The target is a bacterial CHY-type domain-containing protein: MRIYGSTTDDATRCVHYATALDIVAIKFRCCGRYYPCYQCHAEGETHPAVRWPAAEWSERAILCGECRTELTITAYRQTTSCPACGAAFNERCGLHAHLYFEVPEPAPEPTPEPATAPPEGIRE

The starting binder is an antibody Fv: VH: QVQLVQSGAEVKKPGASVKVSCKASGYTFTDYIMHWVRQAPGQGLEWMGYIIPKNGKTKYNEKFKGKATMTSDTSASTAYMELSSLRSDDTAVYYCARIYSNTQIAFGYWGQGTTVTVSS VL: DIVMTQSPSTLSASVGDRVTITCKASQSIADLLAWYQQKPGKAPKLLISDASTLQSGVPSRFSGSGSGTEFTLTISSLQPDDFATYFCQQTFDASKTFGQGTKLEIK

Computed backbone of the complex, before any changes:
Amino acid sequence: MRIYGSTTDDATRCVHYATALDIVAIKFRCCGRYYPCYQCHAEGETHPAVRWPAAEWSERAILCGECRTELTITAYRQTTSCPACGAAFNERCGLHAHLYFEVPEPAPEPTPEPATAPPEGIRE
Amino acid sequence: QVQLVQSGAEVKKPGASVKVSCKASGYTFTDYIMHWVRQAPGQGLEWMGYIIPKNGKTKYNEKFKGKATMTSDTSASTAYMELSSLRSDDTAVYYCARIYSNTQIAFGYWGQGTTVTVSS
Amino acid sequence: DIVMTQSPSTLSASVGDRVTITCKASQSIADLLAWYQQKPGKAPKLLISDASTLQSGVPSRFSGSGSGTEFTLTISSLQPDDFATYFCQQTFDASKTFGQGTKLEIK
């Protein structure tokens, strides 16, 4: 199986998302290719991304980079770790589900208090 | 054709240890996690843990931490489970098992089982 | 830990009967549930994965249904070969918890 995009290791981490929890690759509906993230697809393809409609969430479009198990979108959206190997997924990826699947956009985050919060890593 | 062949039955005294083997054939050994499952006499199935042959990483059911040690030898396509400090309640049949495929993660392949009997 | 509870513990039925075994999970496990058949002295045999996917070589009289927390295994017309113990298993997380089993006895 080939993973497209700017991967940095065999667990499907990429130049955009490389924390210990960034181990998921997503098959894009538009081309059927696995990419580590939305930005990797946007950089690697000449066509726009197409989101998965809810009627198609039985498709195996989620790859665990730790064990290479493929999950349905339905199963992935209900889990916080790989069902096969137990590796934890990045829960903050739920904030970007609307980039891959036809779901409502998340509510805007509250404005942070000035001057004290370090930047957070956010997977897109 | 995928096969998992386990070592033969063992009779041990309390305090001893035992090492059960599971030899895999018909697939690339390093492509799949190997699981171990226990069944005490007349009882149900109990997941014990796994080993990832590619990198040697393990995960144990908390109940068996300190009791079981899982290893593998990739050159021999063989997984091992060692039970230490045996007691009579370690008497059981021990199975190795593998998922059916990367898209069907239920246990599609099982060893024949290894009976371990611990008696004085 | 995810607890899997099967019912009934023992079931007596006659050849030709429709038989239903249930399995309840202590939390939602989506459709990530397997069913196994085990005969005395033998390893378990996988019947159904992902709640409803029948394994190759398993007779079509076996079927599975359910999602979330409640699941059923159905044998539409019981045969003598179906005398066995049946286990469900959650495949939702790595702990792979089994139900306690249902012994199916033929009258």

The site includes the target strand Arg68–Glu70, nearby Arg60, helical Ala75 and Gln78, and the loop around Pro83 and Cys85. Antibody residues are marked heavy or light and numbered sequentially along each chain. All structures and outcomes here come from computation, not experiment. Each step alters the parent, the best design so far.

The first step combines heavy Ile105→Leu in CDR-H3 with light Leu32→Thr in CDR-L1. Both original residues rest against target Pro83, and light Leu32 also meets target Ala75. Predicted affinity falls sharply, so the parent stays. The variant cannot be placed reliably on the target. Disturbed packing around the proline is plausible, but neither change can be singled out.

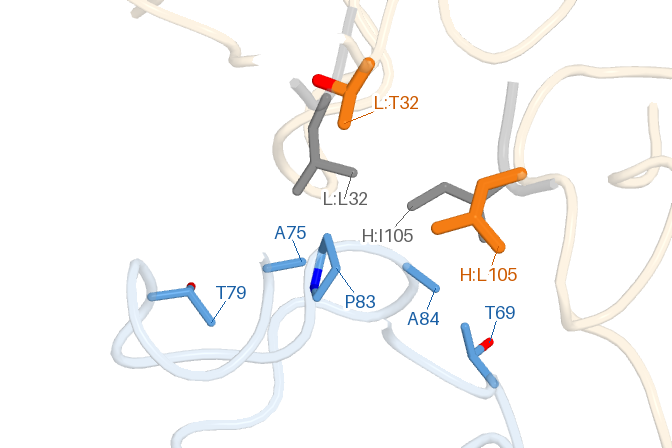
Heavy Ile105→Leu and light Leu32→Thr are shown with old side chains gray, new ones orange, and target residues, including Ala75 and Pro83, blue. Only one of the repeated predictions is pictured each time, with dashes for its possible hydrogen bonds; some don't hold up in repeat predictions, and the text doesn't count them.

Next come heavy Asn55→Arg in CDR-H2 and light Ala30→Val in CDR-L1. The asparagine has no lasting target contact, and the alanine grazes target Gln78. The modelled interface improves, and both changes are carried forward. Light Val30 now packs against target Gln78, while heavy Arg55 just reaches target Ala11, Gly65 and Glu66. Extra nonpolar surface or positive charge near the glutamate may outweigh the packing lost by light Leu32 at target Ala75 and light Phe92 at target Gln78.

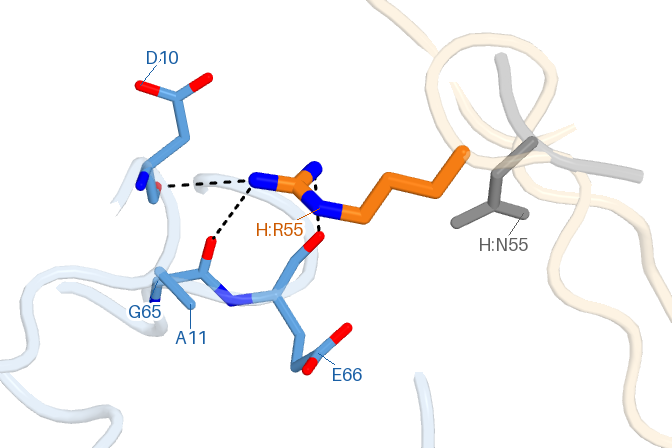
Heavy Asn55→Arg appears with target Asp10, Ala11, Gly65 and Glu66.

Heavy Tyr50→Trp enlarges a CDR-H2 ring that lies against target Cys85 and hydrogen-bonds to its backbone. This is predicted to impair binding and is dropped. Tryptophan keeps both interactions, and light Phe92 regains target Gln78, so the contacts do not explain the loss.

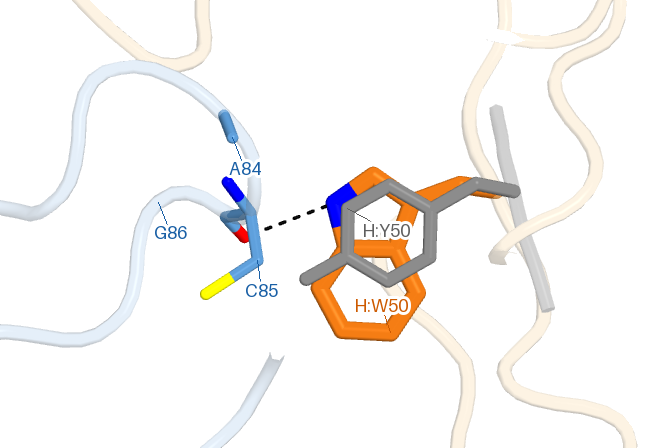
Heavy Tyr50→Trp is drawn beside target Ala84, Cys85 and Gly86.

In CDR-L3, light Phe92→Leu accompanies light Ala94→Ser. The phenylalanine sits against target Thr79, and the alanine brushes target Pro83, Cys85 and Gly86. The pair is predicted to destabilize the complex greatly and is discarded. No dependable binding geometry emerges. The cost could lie in losing the ring, adding a hydroxyl beside the target loop, or both.

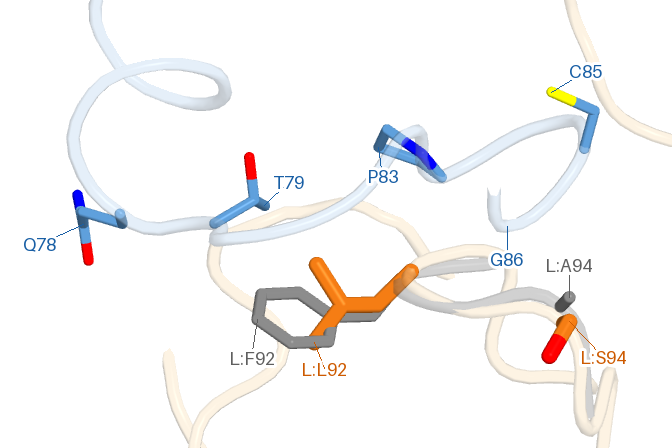
Light Phe92→Leu and Ala94→Ser are overlaid on the parent's pose, near target Thr79, Pro83 and Cys85.

Light Val30→Tyr replaces the side chain packed against target Gln78. Predicted affinity drops steeply, and valine stays. The variant's position on the target is uncertain, but a site that accommodates alanine and valine may lack room for a ring.

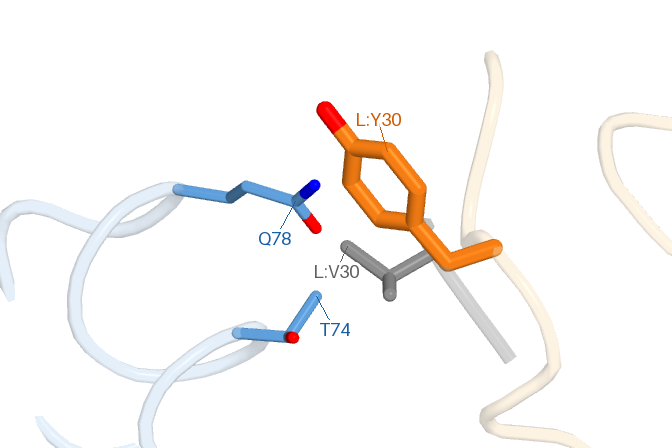
Light Val30→Tyr is shown with target Thr74 and Gln78.

Light Asp50→Thr, in CDR-L2, changes the salt-bridge partner of target Arg60. The modelled interface deteriorates, so aspartate is retained. Threonine makes only glancing contact with the arginine, and the missing charge pair is the likely cause.

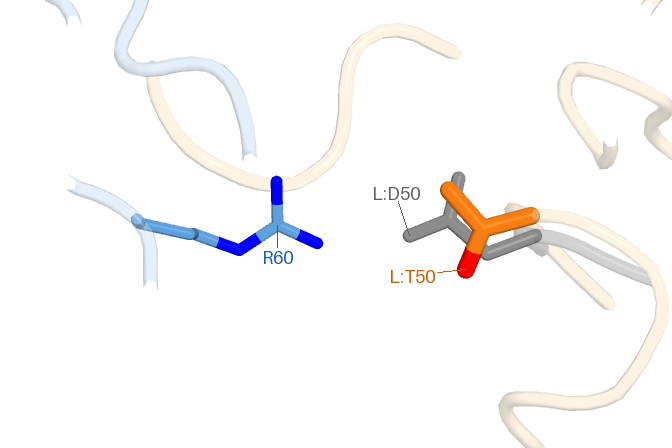
Light Asp50→Thr appears beside target Arg60.

The next step pairs heavy Thr103→Val with heavy Ile105→Leu. The threonine packs against target Arg60 and Glu70, and its backbone hydrogen-bonds to that arginine. The isoleucine touches target Thr69, Pro83 and Ala84. The combination is predicted to be very harmful and is set aside. With no trustworthy arrangement to inspect, the cause is open. Heavy Leu105 also featured in the first step, casting suspicion on its different branching, though it is never tested alone.

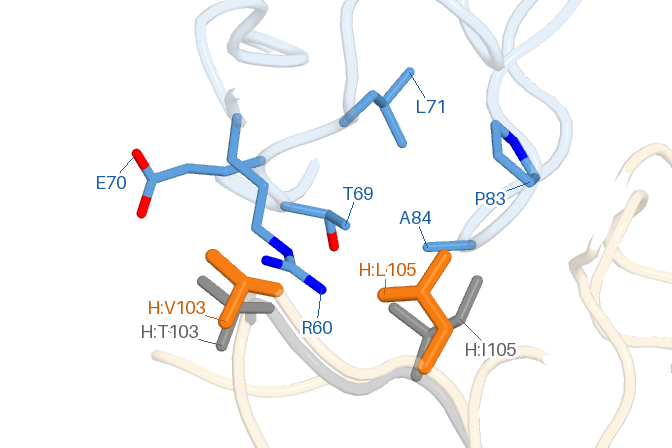
Heavy Thr103→Val and Ile105→Leu are drawn with target Arg60, Thr69, Glu70 and Pro83.

Light Phe92→Ser puts a small polar group in place of the ring against target Thr79. It is predicted to impair binding severely, and the parent stands. No reliable complex is obtained. This single change suggests that the large hydrophobic side chain matters, which also fits the earlier variant with leucine here.

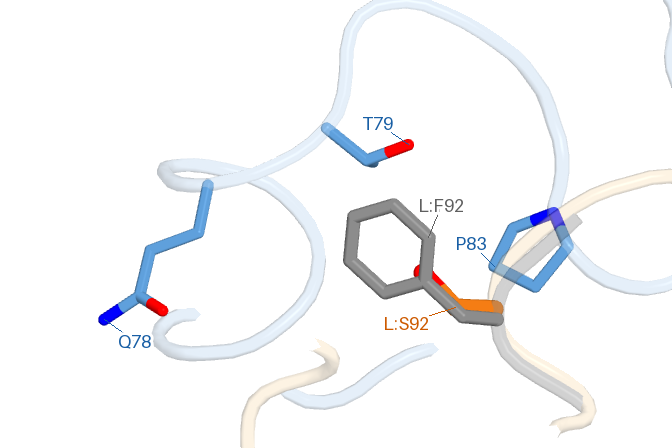
Light Phe92→Ser is shown near target Gln78, Thr79 and Pro83.

Light Lys96→Arg alters a CDR-L3 residue that hydrogen-bonds to the backbone of target Pro83. Predicted affinity rises substantially, making this the new parent. Arginine keeps the bond, while light Ala94 gains a backbone-to-backbone hydrogen bond with target Pro83 and packing against target Cys85. Heavy Tyr50 stops packing against that cysteine, and heavy Ile105 leaves target Thr69. Since the charge is unchanged, arginine's longer reach and flat tip may help by seating CDR-L3 more snugly.

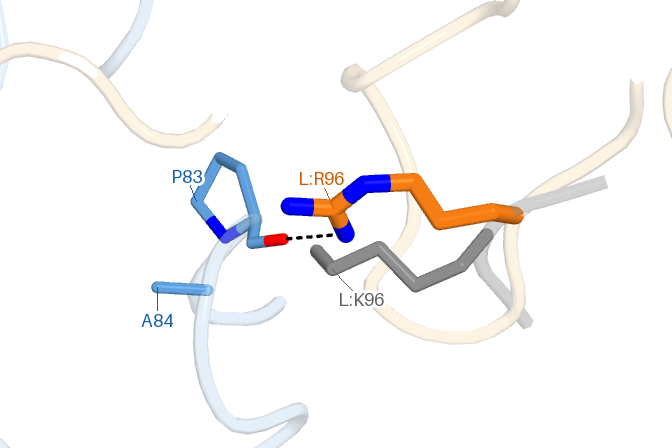
Light Lys96→Arg appears with target Pro83 and Ala84.

Heavy Tyr50→His and heavy Ile52→Tyr come together in CDR-H2. The outgoing tyrosine hydrogen-bonds to the backbone of target Cys85, a residue the isoleucine only skims. The pair is predicted to stabilize the complex, and both join the parent. Heavy His50 packs against the cysteine, while heavy Tyr52 hydrogen-bonds to the backbone of target Glu66 and leans on target Cys67. Heavy Lys54 and Arg55 gain salt bridges to target Asp10. These gains presumably outweigh heavy Lys54 approaching the like-charged target Arg68 and light Arg96 losing its hydrogen bond. The credit cannot be divided between the changes.

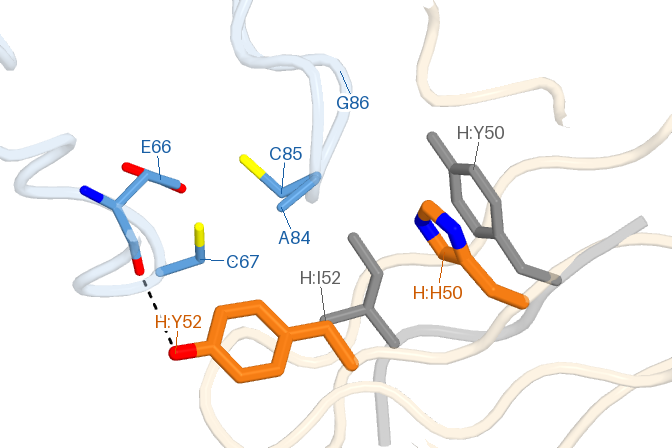
Heavy Tyr50→His and Ile52→Tyr are shown beside target Glu66, Cys67 and Cys85.

Light Asp50→Tyr and light Ala94→Gly follow. The aspartate pairs with target Arg60, and the alanine bonds to target Pro83 and rests on target Cys85. The modelled interface deteriorates badly, and neither is kept. Tyrosine packs against the arginine without a salt bridge, and glycine only grazes the target loop. Light Leu32 regains target Ala75, but light Phe92 loses target Gln78. Both lost charge pairing and a more flexible CDR-L3 could contribute.

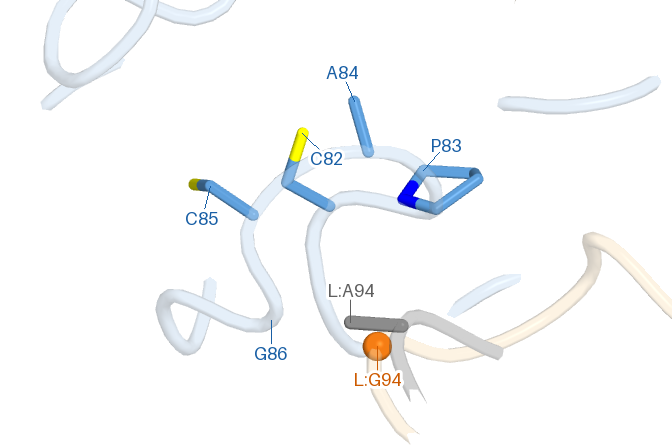
Light Ala94→Gly is drawn with the target loop from Cys82 to Gly86.

Light Leu32→Val shortens a side chain that now only brushes target Ala75 and Pro83. Predicted affinity falls a long way, so leucine remains. Valine retains just a faint touch on the alanine, and light Ala94 loses both its hydrogen bond and its packing. The leucine may therefore act indirectly by supporting CDR-L3, consistent with the threonine variant in the first step.

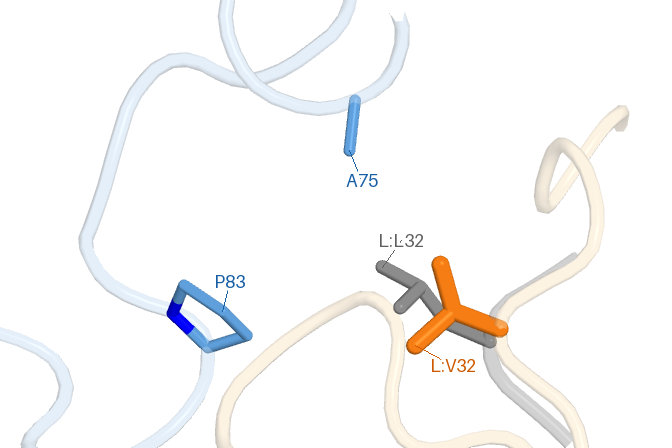
Light Leu32→Val appears near target Ala75 and Pro83.

Heavy Thr103→Asp and heavy Ile105→Gln change the residues lying against target Arg60 and Glu70, and target Pro83 and Ala84, respectively. Together they are predicted to destabilize the complex severely and are dropped. The variant has no well-defined placement, but acid beside acid and an amide against a nonpolar patch are both plausible penalties.

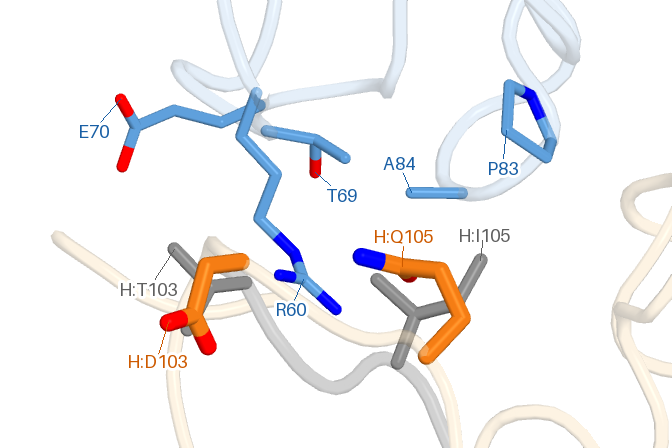
Heavy Thr103→Asp and Ile105→Gln are shown with target Arg60, Glu70, Pro83 and Ala84.

Heavy Thr103→Asp is then made alone, again replacing the threonine against target Arg60 and Glu70. It is predicted to be harmful, though less so than the pair, and is not kept. Aspartate preserves the backbone hydrogen bond and packing with the arginine but brings negative charge near the glutamate, probably causing repulsion. The comparison suggests that heavy Gln105 adds its own penalty in the previous step.

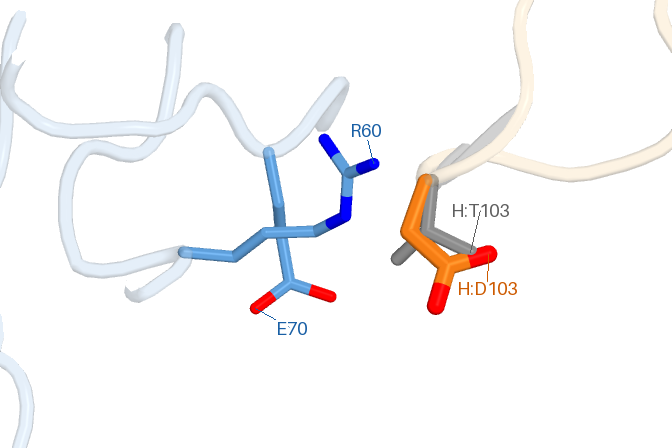
Heavy Thr103→Asp is drawn beside target Arg60 and Glu70.

The best design overall, predicted to bind far better than the start, carries heavy His50, Tyr52 and Arg55 with light Val30 and Arg96: VH: QVQLVQSGAEVKKPGASVKVSCKASGYTFTDYIMHWVRQAPGQGLEWMGHIYPKRGKTKYNEKFKGKATMTSDTSASTAYMELSSLRSDDTAVYYCARIYSNTQIAFGYWGQGTTVTVSS VL: DIVMTQSPSTLSASVGDRVTITCKASQSIVDLLAWYQQKPGKAPKLLISDASTLQSGVPSRFSGSGSGTEFTLTISSLQPDDFATYFCQQTFDASRTFGQGTKLEIK

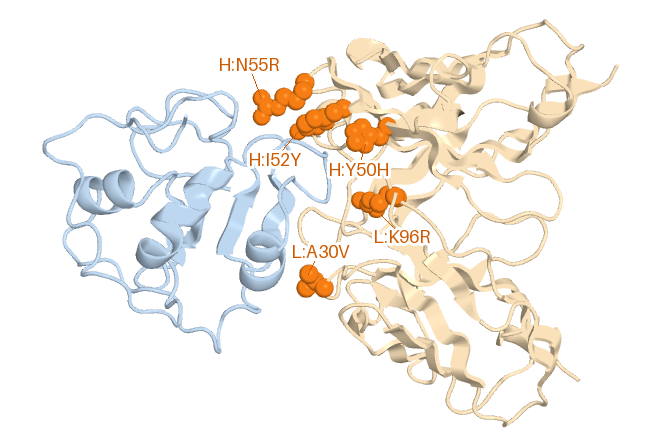
The whole final complex shows the target in pale blue, the binder in pale orange, and side chains that differ from the start as orange spheres.

The predictions favor a binder that covers target Gln78, Thr79 and Pro83–Cys85 with well-fitted nonpolar side chains: compact light Val30, aromatic light Phe92, small light Ala94, and heavy Ile33 and Ile105. Light Leu32 and Arg96 are favored too, perhaps for holding CDR-L3 against the target backbone. Heavy His50 and Tyr52, favored as a pair, add aromatic contacts at target Cys85 and Cys67, while heavy Asn102 and Thr103 supply backbone hydrogen bonds to target Glu70 and Arg60.

Around this core, the favored charges complement the target's: acidic light Asp50 for target Arg60, and basic heavy Lys54, Arg55 and Lys57 for target Asp10 and Glu66. The predictions argue against tyrosine at light 30, tryptophan at heavy 50, smaller side chains at light 32 or 92, a neutral residue at light 50, and an acid at heavy 103. Replacing heavy Ile105 or light Ala94 also looks unfavorable, though that evidence comes only from paired changes.